# Changing a helical minibinder against a Halomicroarcula protein

The target was a halobacterial output domain-containing protein from Halomicroarcula, possibly a single domain of it.

Target sequence: MRHANTLEFAPETTPTVSERVIHTIADRDGISPLDISPPLFDAVDPDALDRLCGDSDVTVAFEFAGYRVTVRDGSRVELTPLDAAGD

Starting 90-residue minibinder: SMEEKMKEFLEKSLEYFEEIEEKVVEVIEAEEPEEPVKRRIGANLKFIRYIYHRQFERMLNSPELKDEELKEAIRKAMEKLDEIVEKFEQ

A model of the two together, with the target as the first chain:
């Protein structure tokens, strides 16, 4: 298991997952990240998310901004619209 | 190298901050933005400041960062983002 030092810049995990999530949602919706609803801090703790995803063997999933957000391989963000899923 | 990757992150961040600033100016210049909209935009802006400042601070604390011009550019980028936030909060 790799141990990330959260006090150091880590190029292998940059952009961070938190950054990737906001860019991916904004790009998908065609909006500014400032317009994302609900506010990002209401749903996402960026330190916790980035720590969980720092292990490339882990898949993390959560619901945010009308999507099921899935992060694979510690970095790959996938969005599934909740309404389209019909679940 | 580490410094080349830091430069790449900094350059992309600055491009992004220009987009963020354009949005902030648009919102400030709107005559009647609703309070919930202003609160949402302000909260998202603070989130963006947090995640970018976190990375910039990590870069400034890295023992592999020796280029003094790059250090100053990173500090200026942090100041720019702070200025954008302050502009919105006025």
């Amino acid at each position: 298991m790799r141990h990330a030092n959260t006090l150091e810049f880590a190029p292998e995990t940059t952009p961070t997952v938190s950054e990737r999530v906001i860019h991916t949602i904004a790009d998908r919706d065609g909006i500014s990240p400032l317009d994302i609803s609900p506010p990002l801090f209401d749903a996402v703790d960026p330190d916790a998310l980035d720590r969980l995803c720092g292990d490339s063997d882990v898949t993390v999933a959560f619901e945010f901004a009308g999507y099921r957000v899935t992060v694979r391989d510690g970095s790959r963000v996938e969005l599934t619209p909740l309404d389209a899923a019909g679940d | 190298s580490m410094e080349e990757k830091m430069k790449e992150f900094l350059e992309k961040s600055l491009e992004y901050f220009e987009e963020i600033e354009e949005k902030v100016v648009e919102v400030i210049e709107a005559e009647e933005p609703e309070e919930p909209v202003k609160r949402r935009i302000g909260a998202n802006l603070k989130f963006i400041r947090y995640i970018y400042h976190r990375q910039f601070e990590r870069m400034l604390n890295s023992p592999e960062l020796k280029d003094e011009e790059l250090k100053e550019a990173i500090r200026k980028a942090m100041e720019k983002l702070d200025e954008i936030v302050e502009k919105f909060e006025q």

The target's site comprised a loop around Phe9, a helix bearing Glu19 and His23, a largely nonpolar stretch from Pro33 to Phe41, and an acidic patch at Asp47 and Asp50. The binder's first two helices lay against it.

All structures came from modelling, and binding effects were predicted from them, not measured. Each mutant was built from and compared with the current lead, initially the starting design, and its changes were kept only if it became the new lead.

1. In helix 2 of the binder, leucine 45 was changed to tyrosine and arginine 58 to glutamine. Leu45 had touched target Leu34, while Arg58 had lain against target Glu8 and Phe9 and hydrogen-bonded to the Thr6 backbone. The mutant was expected to be a far weaker binder. It could not be placed reliably on the target. Tyrosine may have crowded target Leu34, but the two effects could not be separated.

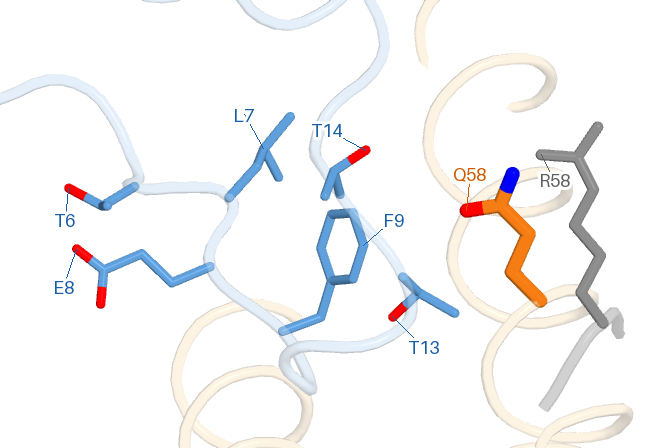
Arginine 58 to glutamine near target Thr6, Glu8 and Phe9, with the old side chain gray, the new one orange and target residues blue. Only one of the repeated predictions is pictured each time, with dashes for its possible hydrogen bonds; the text counts only contacts that most of the models share.

2. Lysine 23 was changed to asparagine and asparagine 44 to aspartate. Lys23, in helix 1, had formed a salt bridge with target Asp35; Asn44, in helix 2, had hydrogen-bonded to the target backbone at Pro33, Leu34, Ile36 and Leu40. The pair was predicted to weaken binding greatly, and no dependable complex emerged. Aspartate cannot donate hydrogen bonds to backbone carbonyls as asparagine can, which probably compounded the loss of lysine's charge.

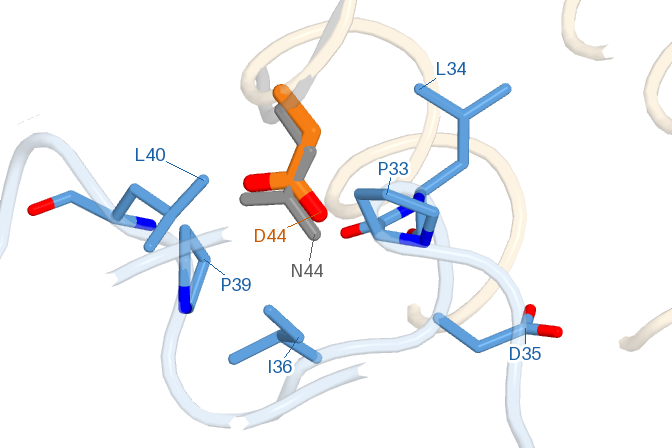
Asparagine 44 to aspartate, overlaid on the earlier pose, near target Pro33, Leu34, Ile36 and Leu40.

3. This mutant changed alanine 43 to valine and arginine 58 to leucine, both in helix 2. Ala43 had only grazed target Pro39 and Phe41, whereas Arg58 had engaged the target's Phe9 loop. Affinity was expected to be sharply reduced. The binder's placement was uncertain, though branched valine may have fitted poorly in alanine's space.

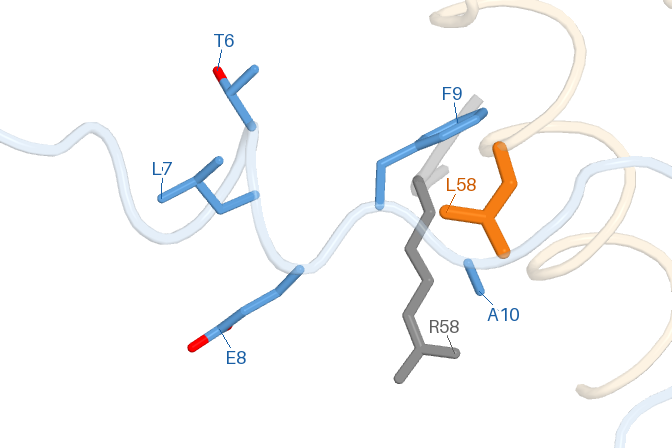
Arginine 58 to leucine beside target Thr6, Glu8 and Phe9.

4. Arginine 40 was changed to methionine and arginine 54 to asparagine. From helix 2, Arg40 had formed a salt bridge with target Asp35 and touched Ser37 and Pro39, while Arg54 had paired with target Asp47 and Asp50. The changes were predicted to diminish binding severely. No trustworthy pose resulted, plausibly because positive charge had been withdrawn from opposite an acidic surface.

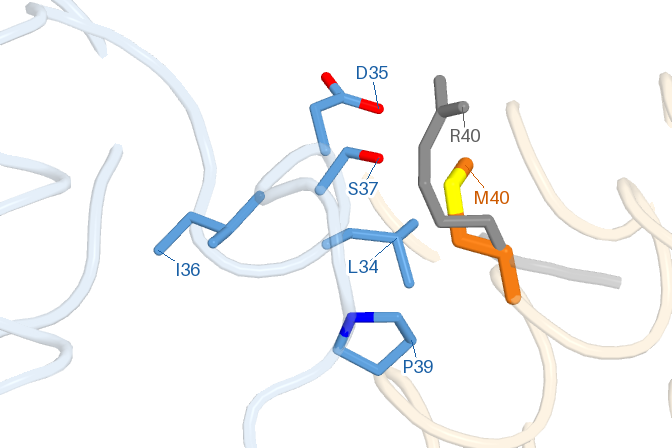
Arginine 40 to methionine beside target Asp35, Ser37 and Pro39.

5. Phenylalanine 9 was changed to tyrosine and arginine 40 to asparagine. The binder's Phe9, in helix 1, had rested against target Phe9, Thr14 and Glu19, and Arg40 had paired with target Asp35. This mutant was expected to be a stronger binder and became the current lead. Tyr9 kept the ring's contacts and added a hydrogen bond to target Glu19. Asn40 traded the salt bridge for a hydrogen bond to the target's Ile36 backbone, and binder Ile48 gained contact with target Pro33. Either new bond could have contributed.

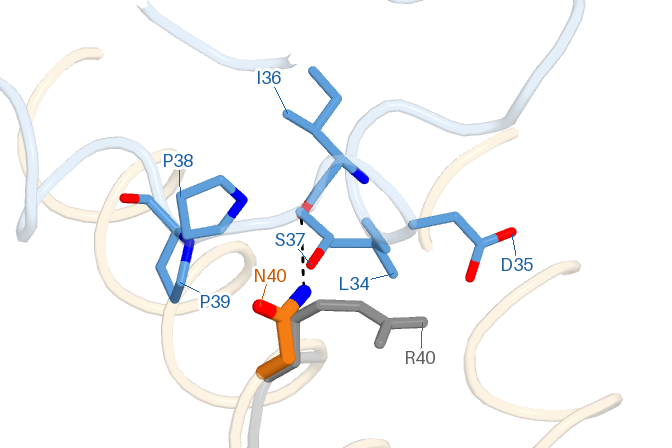
Arginine 40 to asparagine near target Asp35, Ile36 and Pro39.

6. Glutamate 57 was changed to aspartate and arginine 58 to leucine. Glu57, in helix 2, had made no lasting target contact; Arg58 now touched target Leu7, Glu8 and Phe9 and bonded to the Ala4 backbone. Predicted binding was essentially unchanged, so neither change was kept. Asp57 stayed clear of the target, and Leu58 covered target Thr6 through Phe9, suggesting that packing sufficed there. This cast suspicion on Val43 in mutant 3, although that had a different parent.

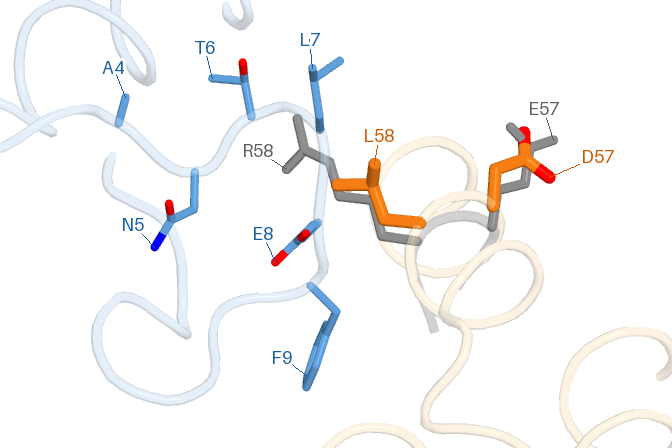
Arginine 58 to leucine and glutamate 57 to aspartate, with target Ala4 through Phe9.

7. Lysine 23 to asparagine and asparagine 44 to aspartate were next made in the current lead. Here Lys23 had paired with target Asp35, and Asn44 had bonded to the target backbone at Pro33, Leu34 and Ile36. Once again the pair was expected to reduce affinity greatly, leaving no reliable pose. Tyr9 and Asn40 apparently could not compensate.

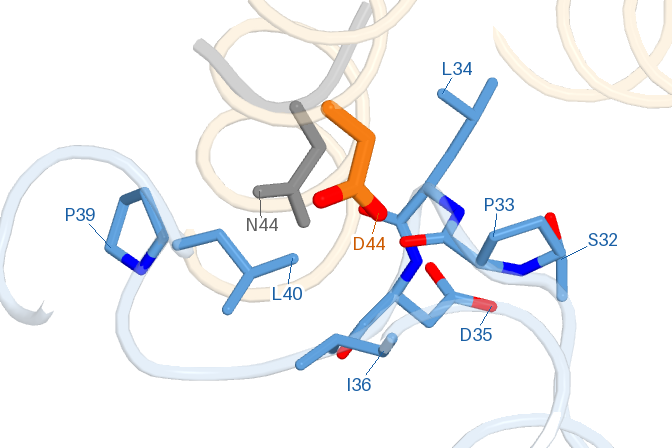
Asparagine 44 to aspartate, overlaid on the earlier pose, beside target Pro33, Leu34 and Ile36.

8. In helix 2, isoleucine 48 and arginine 54 were each changed to alanine. Ile48 had touched target Pro33, while Arg54 had bridged target Asp47 and Asp50 and bonded to the Pro46 backbone. A much weaker binder was expected. Neither alanine held a steady contact, and the binder shifted, its Met2 and Lys5 leaving target Pro11 for Thr13. Methyl groups were probably too short to anchor the helix here.

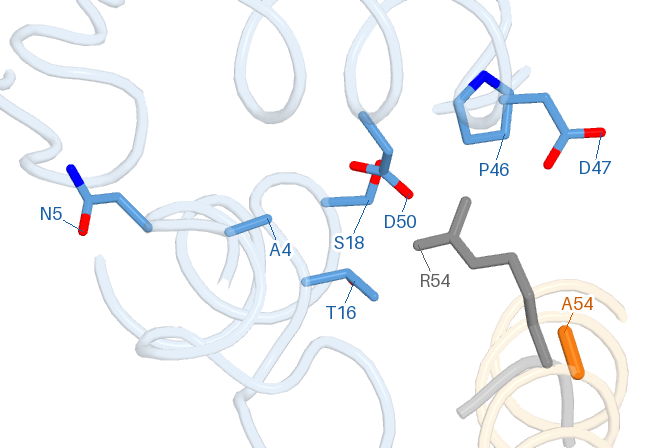
Arginine 54 to alanine near target Pro46, Asp47 and Asp50.

9. Leucine 45 was changed to isoleucine and isoleucine 51 to asparagine. Leu45 had met target Leu34, and Ile51, also in helix 2, had nestled among target Ser18, Glu19 and Pro46. The changes were predicted to weaken binding. Ile45 kept its contact, while Asn51 hydrogen-bonded to target Thr16 and Glu19 but left Pro46, and the pose moved. The new polar bonds seemingly did not repay the lost nonpolar packing.

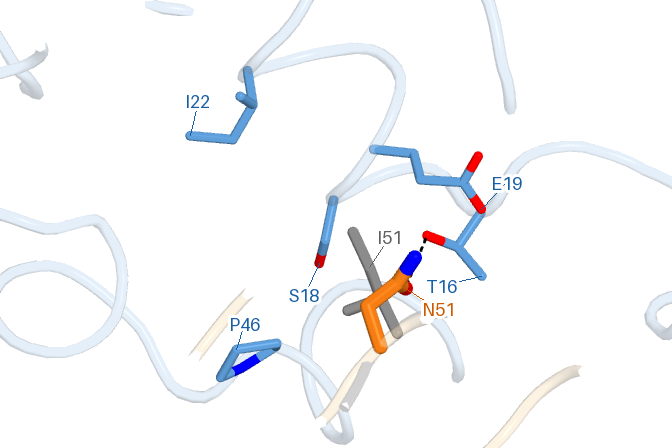
Isoleucine 51 to asparagine among target Thr16, Ser18, Glu19 and Pro46.

10. This mutant changed leucine 45, the neighbor of target Leu34, to phenylalanine and arginine 54, the partner of target Asp47 and Asp50, to lysine. Binding was predicted to diminish greatly. In a displaced pose, Phe45 still met target Leu34, but Lys54 only brushed the aspartates. Charge alone may not replace arginine's broad hydrogen-bonding group, though the bulkier Phe45 could also have moved the binder.

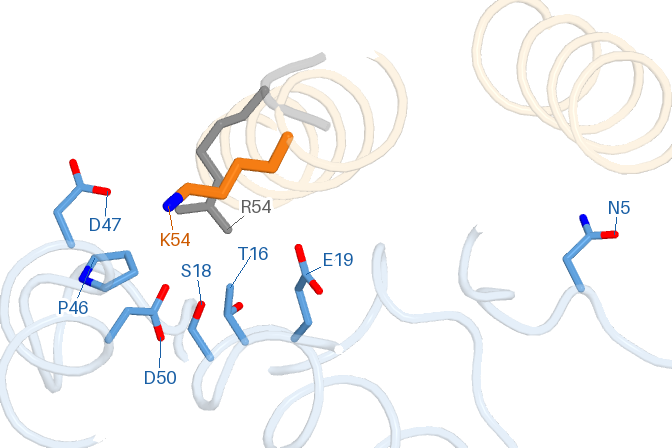
Arginine 54 to lysine near target Thr16, Glu19, Asp47 and Asp50.

11. Methionine 6 was changed to threonine and asparagine 40 to serine. Met6, in helix 1, had leaned on target Phe9, and Asn40 had bonded to the target's Ile36 backbone. The pair was expected to reduce affinity. Thr6 lost steady contact, Ser40 scarcely reached the target, and the pose shifted, separating binder Met59 from target Phe9. Both replacements were probably too short.

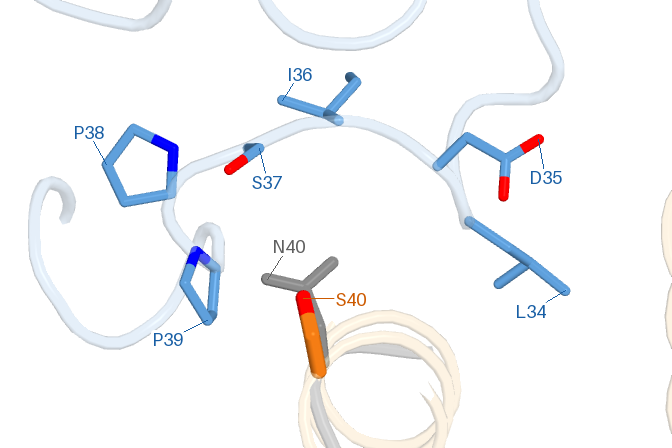
Asparagine 40 to serine beside target Leu34, Ile36 and Pro39.

12. Lysine 23 was changed to proline and arginine 58 to methionine. Lys23 had touched target Ser32 and Leu34 and paired with Asp35, while Arg58 had lain along target Leu7 through Phe9. The result was expected to be a far weaker binder. Pro23 retained only target Leu34, and Met58 just skimmed target Thr6. Besides removing the salt bridge, proline may have distorted helix 1, since it lacks a backbone amide hydrogen.

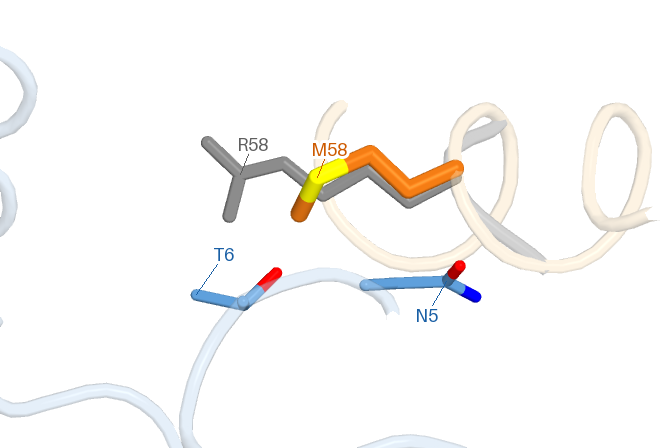
Arginine 58 to methionine near target Asn5 and Thr6, with the old binder overlaid on the new pose.

13. Asparagine 44 was changed to serine and phenylalanine 47 to tryptophan. Asn44 had bonded to the target backbone around Leu34; Phe47, one helical turn away, had contacted target Ile22, Leu40, Phe41 and Pro46. Together they were predicted to weaken binding severely. No convincing complex was obtained. Serine may have fallen short of the backbone, or tryptophan may have overfilled the space.

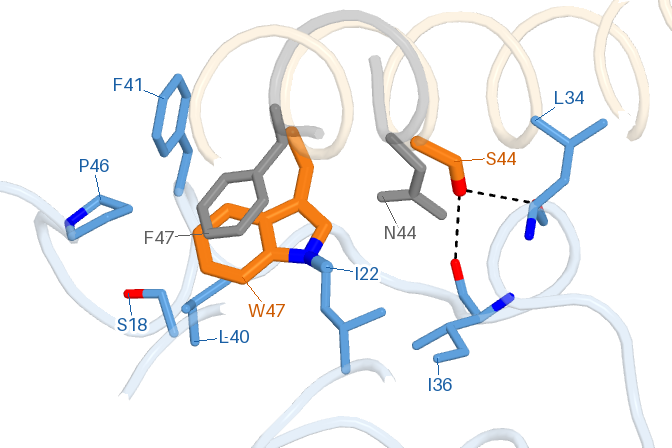
Phenylalanine 47 to tryptophan and asparagine 44 to serine near target Ile22, Leu34, Leu40 and Phe41.

14. Tyrosine 16 was changed to isoleucine and phenylalanine 47 to glycine. Tyr16, in helix 1, had touched target His23 and Pro33, and Phe47 had faced the target's nonpolar patch around Phe41. The changes were predicted to boost binding, and both joined the current lead. Ile16 kept target His23, while Gly47 hardly met target Phe41. Binder Ile51 gained contact with target Phe41, and binder Ile48 left target Pro33. Less bulk may have let the helices settle better, but the contacts did not clearly explain the gain.

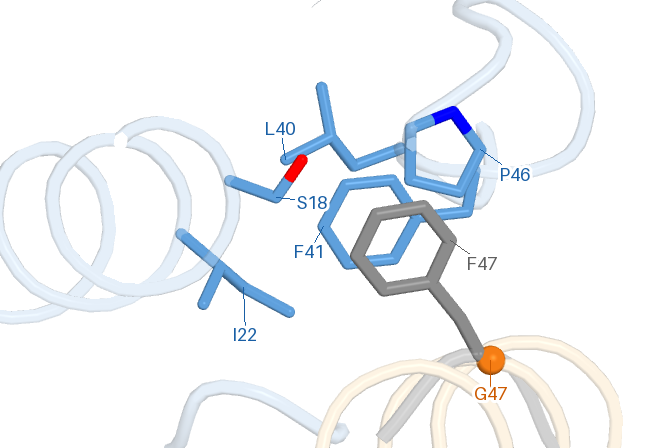
Phenylalanine 47 to glycine near target Ile22, Leu40, Phe41 and Pro46.

15. In helix 2, tyrosine 52 was changed to methionine and arginine 54 to tyrosine. Tyr52 had touched target Glu19 and hydrogen-bonded to His23, and Arg54 had bridged target Asp47 and Asp50. A large reduction in affinity was expected. Met52 only grazed target Glu19, and Tyr54 rested on target Thr16. Losing both the hydrogen bond and the salt bridges was the likely cause.

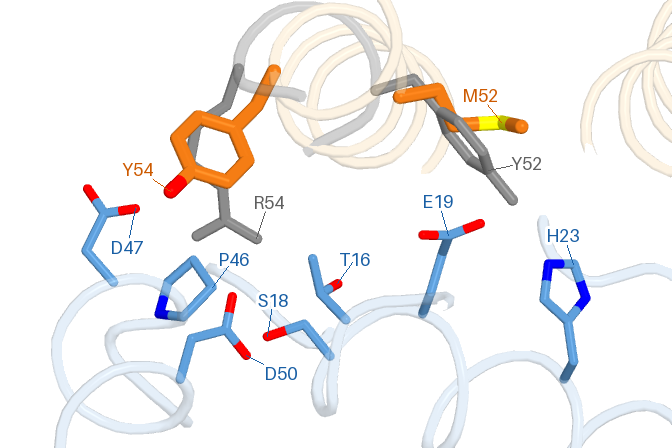
Arginine 54 to tyrosine and tyrosine 52 to methionine near target Glu19, His23, Asp47 and Asp50.

16. Lysine 23 was changed to asparagine and asparagine 44 to serine. Lys23 had paired with target Asp35, and Asn44 had bonded to the target backbone at Pro33, Leu34, Ile36 and Leu40. These changes were predicted to diminish binding sharply. Asn23 hydrogen-bonded to target Ser32 instead, Ser44 merely touched target Leu34, and binder Asn40 lost its bond to target Ile36. The shorter side chains apparently could not sustain this polar network.

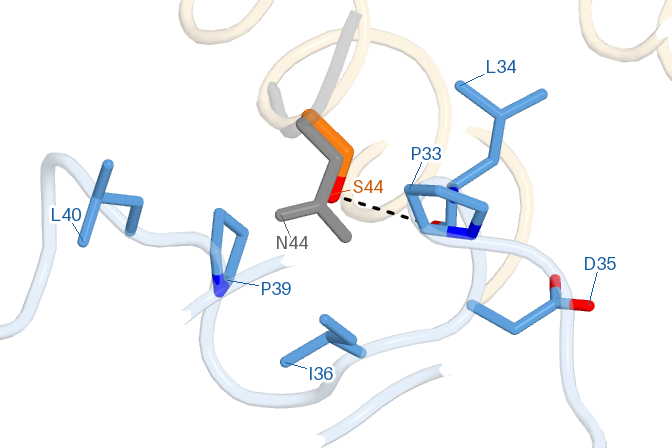
Asparagine 44 to serine beside target Pro33, Leu34, Ile36 and Leu40.

The best design was mutant 14, expected to be a far stronger binder than the start. It carried phenylalanine 9 to tyrosine, tyrosine 16 to isoleucine, arginine 40 to asparagine and phenylalanine 47 to glycine.

Final sequence: SMEEKMKEYLEKSLEIFEEIEEKVVEVIEAEEPEEPVKRNIGANLKGIRYIYHRQFERMLNSPELKDEELKEAIRKAMEKLDEIVEKFEQ

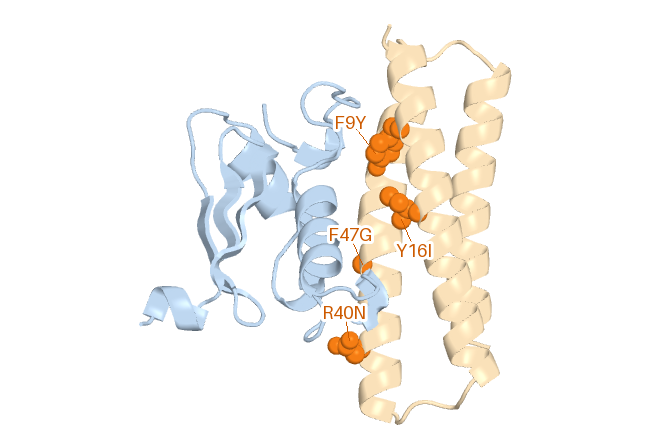
The final complex, with the target pale blue, the binder pale orange and side chains that differ from the start as orange spheres.

The predictions favored a binder that offered asparagines at 40 and 44 to the target's backbone, Lys23 to target Asp35, and Arg54 to target Asp47 and Asp50. Tyrosines at 9 and 52 supplied hydrogen bonds to target Glu19 and His23. Nonpolar side chains completed the fit: Met6 against target Phe9, Leu45 against target Leu34, and Ile51 against target Phe41 and Pro46. Smaller residues at 16 and 47 were favored together, and position 58 accepted leucine in one setting.

The predictions disfavored mutants that replaced binder Lys23, Asn44 or Arg54, put an aromatic ring at 45, made 51 polar, or shortened Met6 and Asn40. Because changes always came in pairs, each preference for a single position remained an inference.